Mutations in a nanobody against a Staphylococcus amidohydrolase

The surface that this nanobody covers on a Staphylococcus amidohydrolase is made mostly of β-strands, with a few adjoining loop residues. It presents charged, polar and aromatic side chains, along with backbone groups available for hydrogen bonding. Every structure and every effect on binding described here is a computational prediction rather than a measurement.

The target sequence is: KEVQTVLGFHNDPSRPVSTFAIKTGAITSAVDRFEFNIKGVGGHAAKPEQCNDPVIVLAQLINSIQSIVSRNLSAFHEAVVTIGQISCGNTWNVIAVHAYVQGTVRSFDPVVRKLGETRLQDIADGLAQAYNMKINLNYTHLPGAVMNDEALTYKAIAVAQHVGYKVEMMEQPLTIGEDFSG

The starting binder sequence is: DVQLVESGGGLVQAGGSLRVSCAASGRTDDVMLVGWFRQAPGKEREFVAAIPLINGNTYYADSVKGRFTISRDSAKNTVYLQMNSLKPEDTAVYYCAASEWISLDGLYRPEKYQYWGQGTQVTVSS

This is the structural model for those sequences.
Amino acid sequence: KEVQTVLGFHNDPSRPVSTFAIKTGAITSAVDRFEFNIKGVGGHAAKPEQCNDPVIVLAQLINSIQSIVSRNLSAFHEAVVTIGQISCGNTWNVIAVHAYVQGTVRSFDPVVRKLGETRLQDIADGLAQAYNMKINLNYTHLPGAVMNDEALTYKAIAVAQHVGYKVEMMEQPLTIGEDFSG
Amino acid sequence: DVQLVESGGGLVQAGGSLRVSCAASGRTDDVMLVGWFRQAPGKEREFVAAIPLINGNTYYADSVKGRFTISRDSAKNTVYLQMNSLKPEDTAVYYCAASEWISLDGLYRPEKYQYWGQGTQVTVSS
């Protein structure tokens, strides 16, 4: 059977009891996960000219992806790009063969979501060319932002008010994800 | 090119233990992820366990969690699968697979692995 309408509630412990907060449009963020593999050529740390050091590229990648929010994103849009985990190297005197990075992008607007993915790929491609190194991006779209239908939102407001709830229109969405937004 | 050779399969009674090995040779510097898969007769190949070679993290299918342990001996370019508390439903050909890339979202999928061994038979009798 085909589902035409989905209603869901999210408890917000930061709001007073008997308050119902609601917003049309995006209410929770989209969640994306990215992984980078950076393949270098390892060797003795004293002979970098015989290697292709992935740590140098990793440093540039870390800094460069911050430009997505700071330079590519309009001041009227929101996104977060966070690296949560980095793995690289085995010991202090050997240049590594590989670096691995994973992180997340949080966004609300689908255009911004696509911008984040596209910019991550473009930056990786540019660094790969600049340093003659293979960089692979895996980008995974997890559940998207929760989008409230306008007509259904106003029906929910009317029902909440009828049963005695104080209804507040949110001006900004929550940054947490929702399990049914996919 | 990367060559993977499995060994250590055999016949074991239910409740028993067995260790299978995967020895890698050739261009092993390109290998960043090793996984074990298995295929029972008439079934599709299924994920068992994986280990990324840049840290000590290990990943398991729910059906084997707590019973199987994947480990690595980097000096021997060998990955092991220790299988304890074996059940008849663990009977399968066990394949070692390797990937040039680490993808935690993709480690369960056979198509993400570029190199495969020929397999070793594990048979668990009741």

Residues are numbered sequentially along each chain, without an antibody numbering scheme, and belong to the binder unless assigned to the target.

The starting design engages mainly through CDR3. E100 forms a salt bridge and a backbone hydrogen bond with target K39, and W101 lies against target N37, K39 and N136. I102 makes a backbone hydrogen bond to target N37 and rests on target H98 and Y100. S103 and the backbone of L104 hydrogen-bond to target E35. D105 pairs with target R33 and hydrogen-bonds to target T140, but sits near the like charge of target E35. In CDR1, M32 touches target H98, and in CDR2, I54 touches target S87 and Y100. This design is the initial running best.

The binder is first altered by V34M, and its predicted grip on the target is thereby tightened. Neither valine nor methionine at this CDR1 position keeps a contact with the target. Nearby, however, D29 gains packing against target V97 and a backbone hydrogen bond to target H98, and M32 reaches target N37, while D105 in CDR3 loses its salt bridge to target R33. The longer side chain may act indirectly, by changing how CDR1 sits. V34M is carried forward.

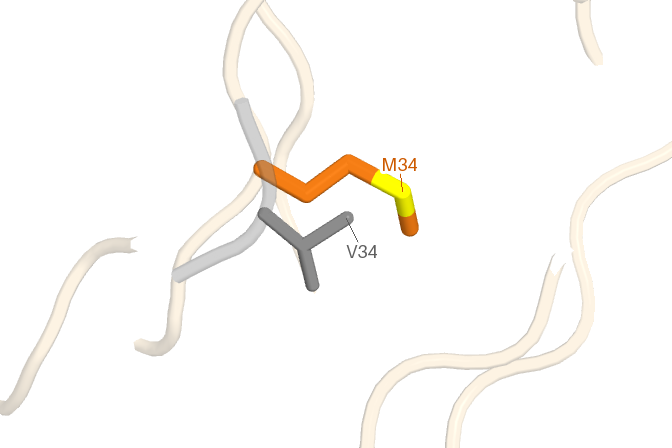
V34M is shown with the old side chain gray and the new one orange; target residues, blue in close-ups, are too distant to be drawn here. In every panel, a dashed line is a polar contact in that particular model; only those that persist from model to model count as bonds in the text.

Relative to the running best, P52V, N55Y, S99H and D105E together strengthen the predicted association. Where N55 only grazed the target, Y55 lies against target S87 and H98 and hydrogen-bonds to their backbones and to the histidine side chain. Tyrosine plausibly suits this site because it combines a broad ring with a far-reaching hydroxyl. E105 keeps the packing on target T140 and adds a hydrogen bond to it, packing on target R33 and a backbone hydrogen bond to target E35. Positions 52 and 99 make no lasting contact before or after.

Elsewhere this mutant recovers contacts seen at the start, joining E100 to target K39, I102 to target H98 and S103 to target E35, and gives up the new contacts of D29 and M32. The comparison cannot assign the gain to any one mutation, and all four enter the running best.

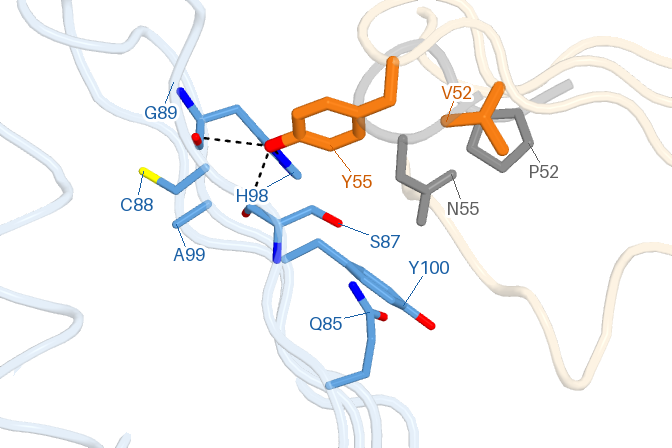
N55Y and P52V are shown with target S87, H98, Y100 and their neighbours.

With Y55M, W101E, S103Y and E105T, the modelled hold on the target loosens greatly. No reliable pose emerges, so only the former contacts can inform an explanation. The mutant removes the tyrosine that bonded to target S87 and H98, and the tryptophan that covered target N37, K39, K134 and N136. Losing both rings is a plausible cost, though the changes at 103 and 105 may contribute. The mutations are discarded.

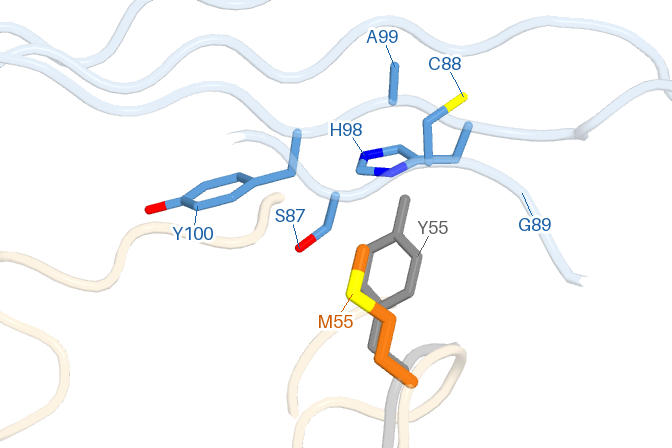
Y55M is laid onto the earlier design's pose beside target S87, H98 and Y100.

As a result of I102M, S103A, L104S and E105Y, much predicted affinity is lost. M102 preserves the contacts of isoleucine, but A103 lacks the hydroxyl that bonded to target E35 and N138. S104 exchanges packing on target Y100 for hydrogen bonds to target R33, Y100 and Q102. Y105 reaches target L142 but no longer bonds to target E35 or T140, and Y55 lets go of target S87. The new polar contacts apparently fail to repay these losses, and the running best stands.

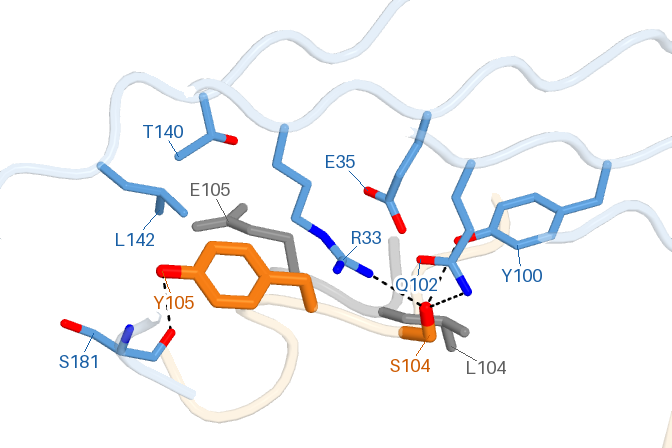
E105Y and L104S are shown with target R33, E35, Y100, Q102, T140 and L142.

The binder is altered by D30Q, I54T, E100W and L104Y, which loosens its computed grip. Q30 retains the backbone hydrogen bond to target K39, Y104 keeps the contacts of leucine, and T54 settles against target H98. W100 has a backbone hydrogen bond to target K39 but cannot form the salt bridge. E105 gains a bond to target N138, while Y55 loses its bond to the backbone of target S87. The missing charge pair is one possible cause among several, and none of the mutations is kept.

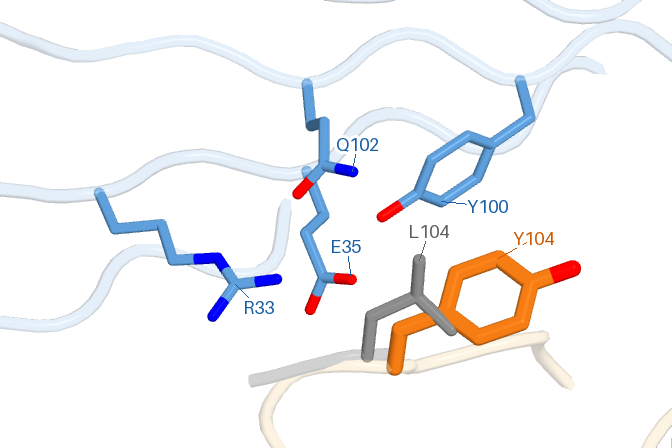
L104Y is shown with target R33, E35, Y100 and Q102.

Relative to the running best, D30Y greatly weakens the predicted association. The backbone hydrogen bond to target K39 survives, and the only contact lost is the hydrogen bond from E105 to target T140. An acidic residue may be useful near the target's lysine, but the contacts do not explain so large an effect. D30 stays.

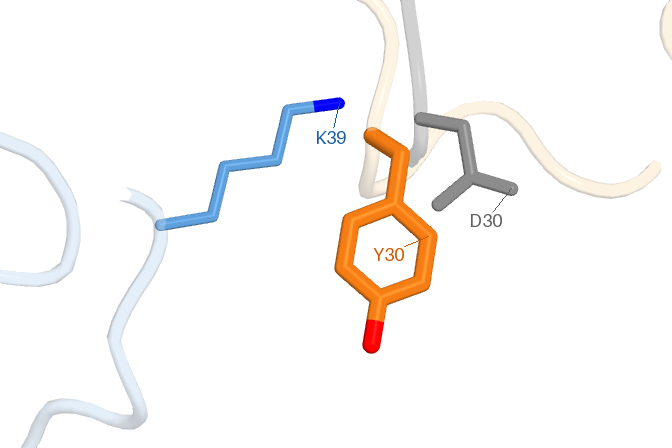
D30Y is shown beside target K39.

With M32R, Y55S, L104E and E105D, the predicted hold loosens sharply, and the binder cannot be placed with confidence. Previously M32 rested on target K39 and H98, and L104 on target Y100. In that arrangement, arginine would bring positive charge toward target K39 and glutamate negative charge toward target E35. Such repulsion could compound the loss of the Y55 ring. The mutant is set aside.

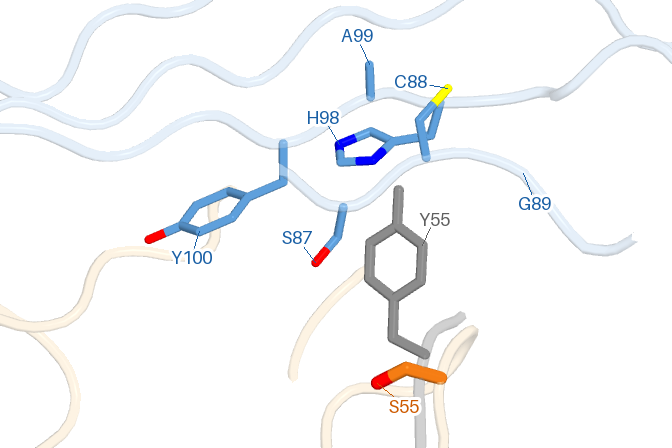
Y55S is laid onto the earlier design's pose beside target S87, H98 and Y100.

As a result of D30W, Y55S, W101N and E105Y, computed affinity falls steeply. The pose is again too uncertain to assign new contacts. Aromatic rings leave positions 55 and 101, where they lay against the target, and replace acidic side chains at 30 and 105. This suggests that the value of a ring depends on its location. The running best is unchanged.

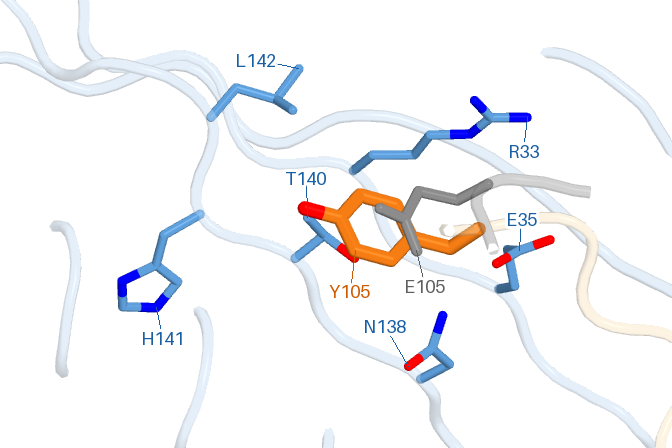
E105Y is laid onto the earlier design's pose beside target R33, E35, N138 and T140.

The binder is altered by M34V, Y55N, H99S and E105D, and its modelled grip is thereby much loosened. These reversions leave P52V as the only difference from the start. The pose shifts, N55 merely brushes the target, I102 leaves target H98, and S103 loses its bonds to target E35 and N138, although D105 forms a salt bridge with target R33. P52V alone therefore appears unable to sustain the earlier gains, and the reversions are rejected.

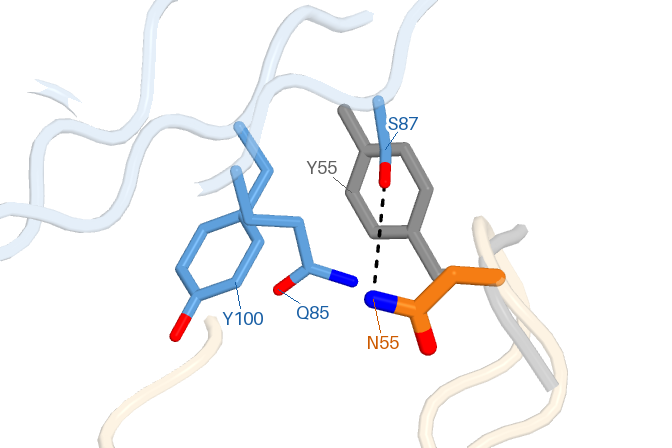
Y55N is shown with target Q85, S87 and Y100, the old binder being laid onto the new pose.

Relative to the running best, D30P, E100D, L104R and E105K greatly weaken the predicted association and leave no dependable pose. The shorter D100 may reach target K39 less easily than glutamate, and R104 replaces a nonpolar contact with target Y100. Positive charges at 104 and 105 might complement target E35, but could also repel target R33. None of these mutations is kept.

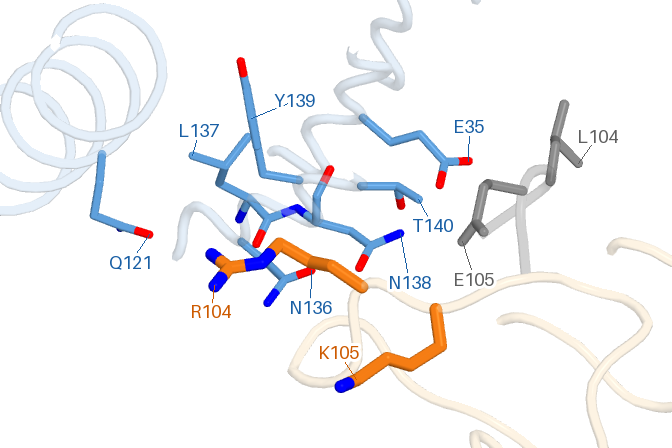
E105K and L104R are laid onto the earlier design's pose beside target E35, N136, N138 and T140.

With Y55N alone, the computed hold loosens. The packing and hydrogen bonds to target S87 and H98 give way to a glancing contact with target S87, while I54 now rests on target H98. This mutant isolates the contribution of the tyrosine. Asparagine can form hydrogen bonds, but is probably too short to reach the same partners. Y55 is retained.

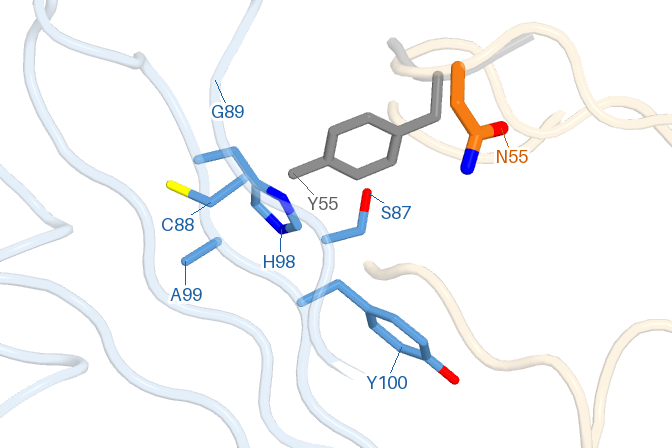
Y55N is shown with target S87, H98, Y100 and their neighbours.

As a result of K112S, predicted affinity is neither appreciably gained nor lost. The CDR3 lysine only skims target N138, and serine makes no persistent contact, so the position seems peripheral. The running best keeps K112.

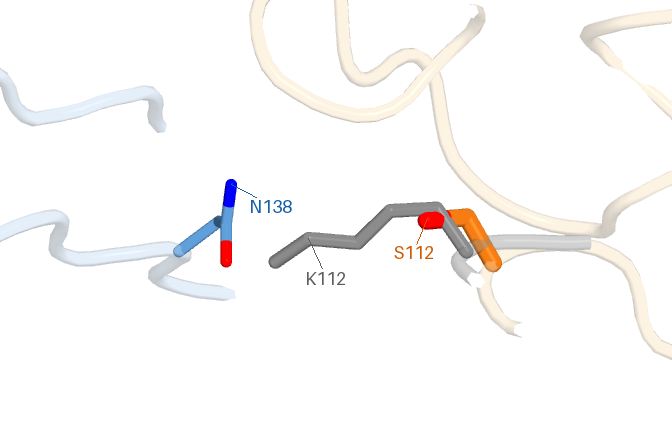
K112S is shown with target N138.

The binder is altered by Y55S, and its predicted grip becomes far looser. Serine just grazes target Q85 and S87, replacing none of the packing or hydrogen bonds on target S87 and H98. A hydroxyl apparently does little here without the ring that carries it to the target. Y55 again stays.

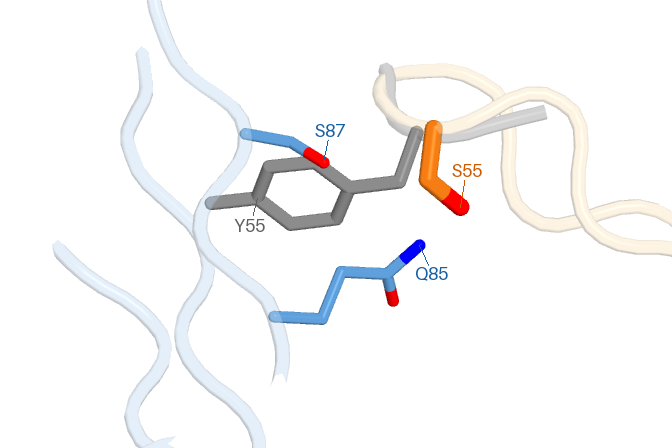
Y55S is shown with target Q85 and S87, the old binder being laid onto the new pose.

Relative to the running best, Y55S, E100G, S103L and E105S severely weaken the modelled association. S55 has no stable contact, and G100 has a backbone hydrogen bond to target K39 in place of the salt bridge. L103 leans on target N138 but loses the hydrogen bonds of serine, and W101 leaves target K134. S105 gives up target T140, but relieves the like-charge contact and bonds to target E35 and N138. Any benefit from this seems outweighed, and the mutant is dropped.

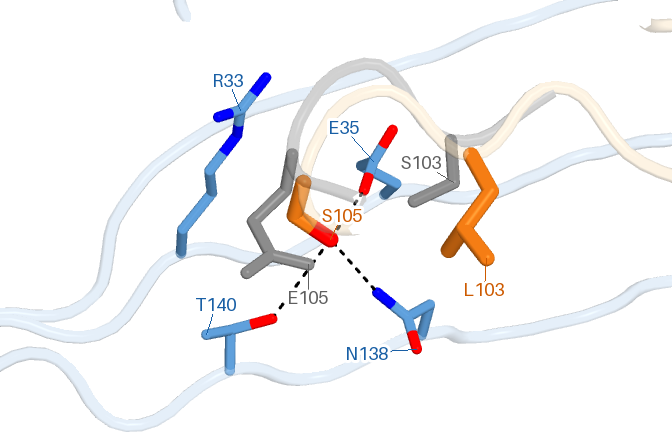
E105S and S103L are shown with target R33, E35, N138 and T140.

With E105Y alone, the predicted hold loosens. Tyrosine lies against target R33 and E35 and bonds to target Q102, but forfeits the contacts with target T140 and the backbone hydrogen bond to target E35. S103 also loses its bond to target N138. The network around glutamate thus appears worth the nearby like charge, and E105 is retained.

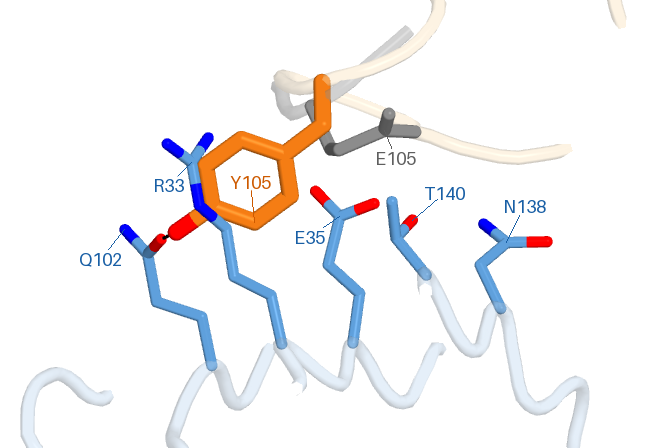
E105Y is shown with target R33, E35, Q102, N138 and T140.

As a result of M32S, Y55T, E100Y and K112L, much computed affinity is lost. T55 scarcely reaches target S87, and L112 keeps no contact. S32 trades packing for hydrogen bonds to target K39 and H98, while the binder's Y100 contacts target K39 and K134 without a salt bridge. Target N138 bonds to the I102 backbone instead of S103, and E105 moves from target E35 to pair with target R33, losing its bond to target T140. The new contacts probably cannot replace those of Y55 and E100, and the running best stands.

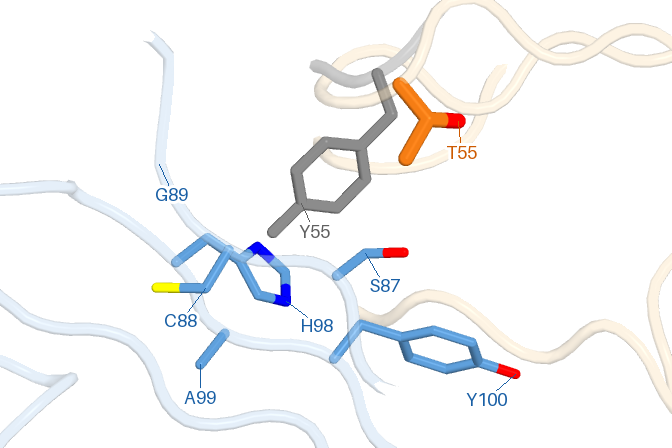
Y55T is shown with target S87, H98, Y100 and their neighbours.

The binder is altered by I54L, Y55S, S103F and E105Y, and its modelled grip is greatly loosened. L54 sits more closely on target V97 and H98, but S55 is out of contact. F103 lacks the hydrogen bonds to target E35 and N138, and Y105 reaches target L142 while losing those to target E35 and T140. The result agrees with the separate costs of Y55S and E105Y, and the mutations are discarded.

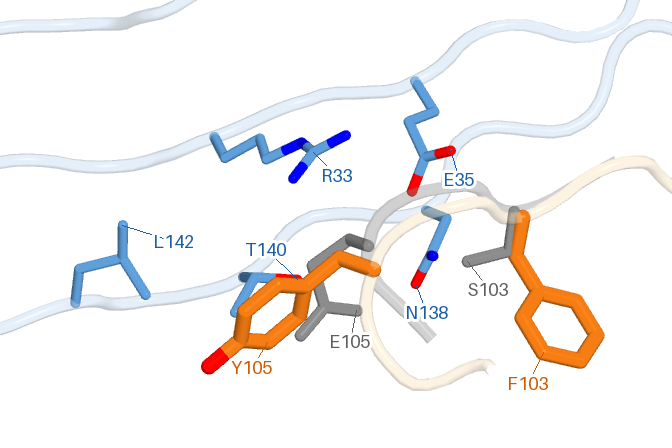
E105Y and S103F are shown with target R33, E35, N138, T140 and L142.

The best design overall carries V34M, P52V, N55Y, S99H and D105E. It is predicted to bind far better than the start, with moderate confidence in the modelled interface.

Its sequence is: DVQLVESGGGLVQAGGSLRVSCAASGRTDDVMLMGWFRQAPGKEREFVAAIVLIYGNTYYADSVKGRFTISRDSAKNTVYLQMNSLKPEDTAVYYCAAHEWISLEGLYRPEKYQYWGQGTQVTVSS

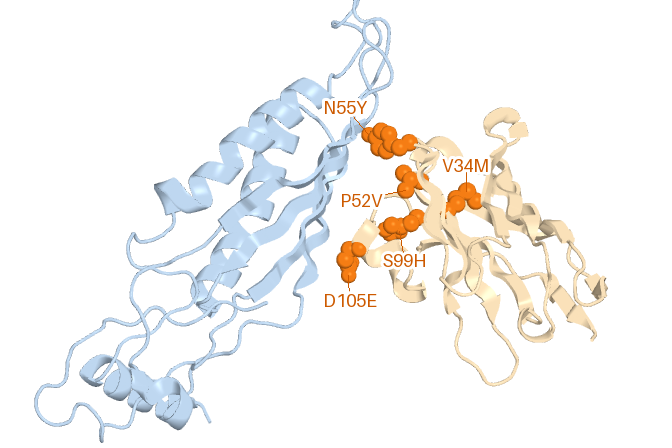
The final complex is shown with the target pale blue, the binder pale orange and the side chains that differ from the start as orange spheres.

Against this target, the predictions favor a CDR3 stretch from 100 to 105 that hydrogen-bonds along the strand bearing target E35, N37 and K39, supported by CDR2 at target S87 and H98. Single mutants give the clearest case for tyrosine over short polar residues at 55, for acidic side chains over tyrosine at 30 and 105, and for methionine over valine at 34, probably through an indirect effect. Combined mutants suggest, less firmly, glutamate at 100 for target K39, tryptophan at 101 for broad packing, and a small hydroxyl at 103 for target E35 and N138. Nonpolar side chains at 32, 102 and 104 cover target H98 and Y100. The predictions argue against shortening 55 or 101, placing charge at 32 or 104, and trading the polar contacts at 100, 103 and 105 for bulk.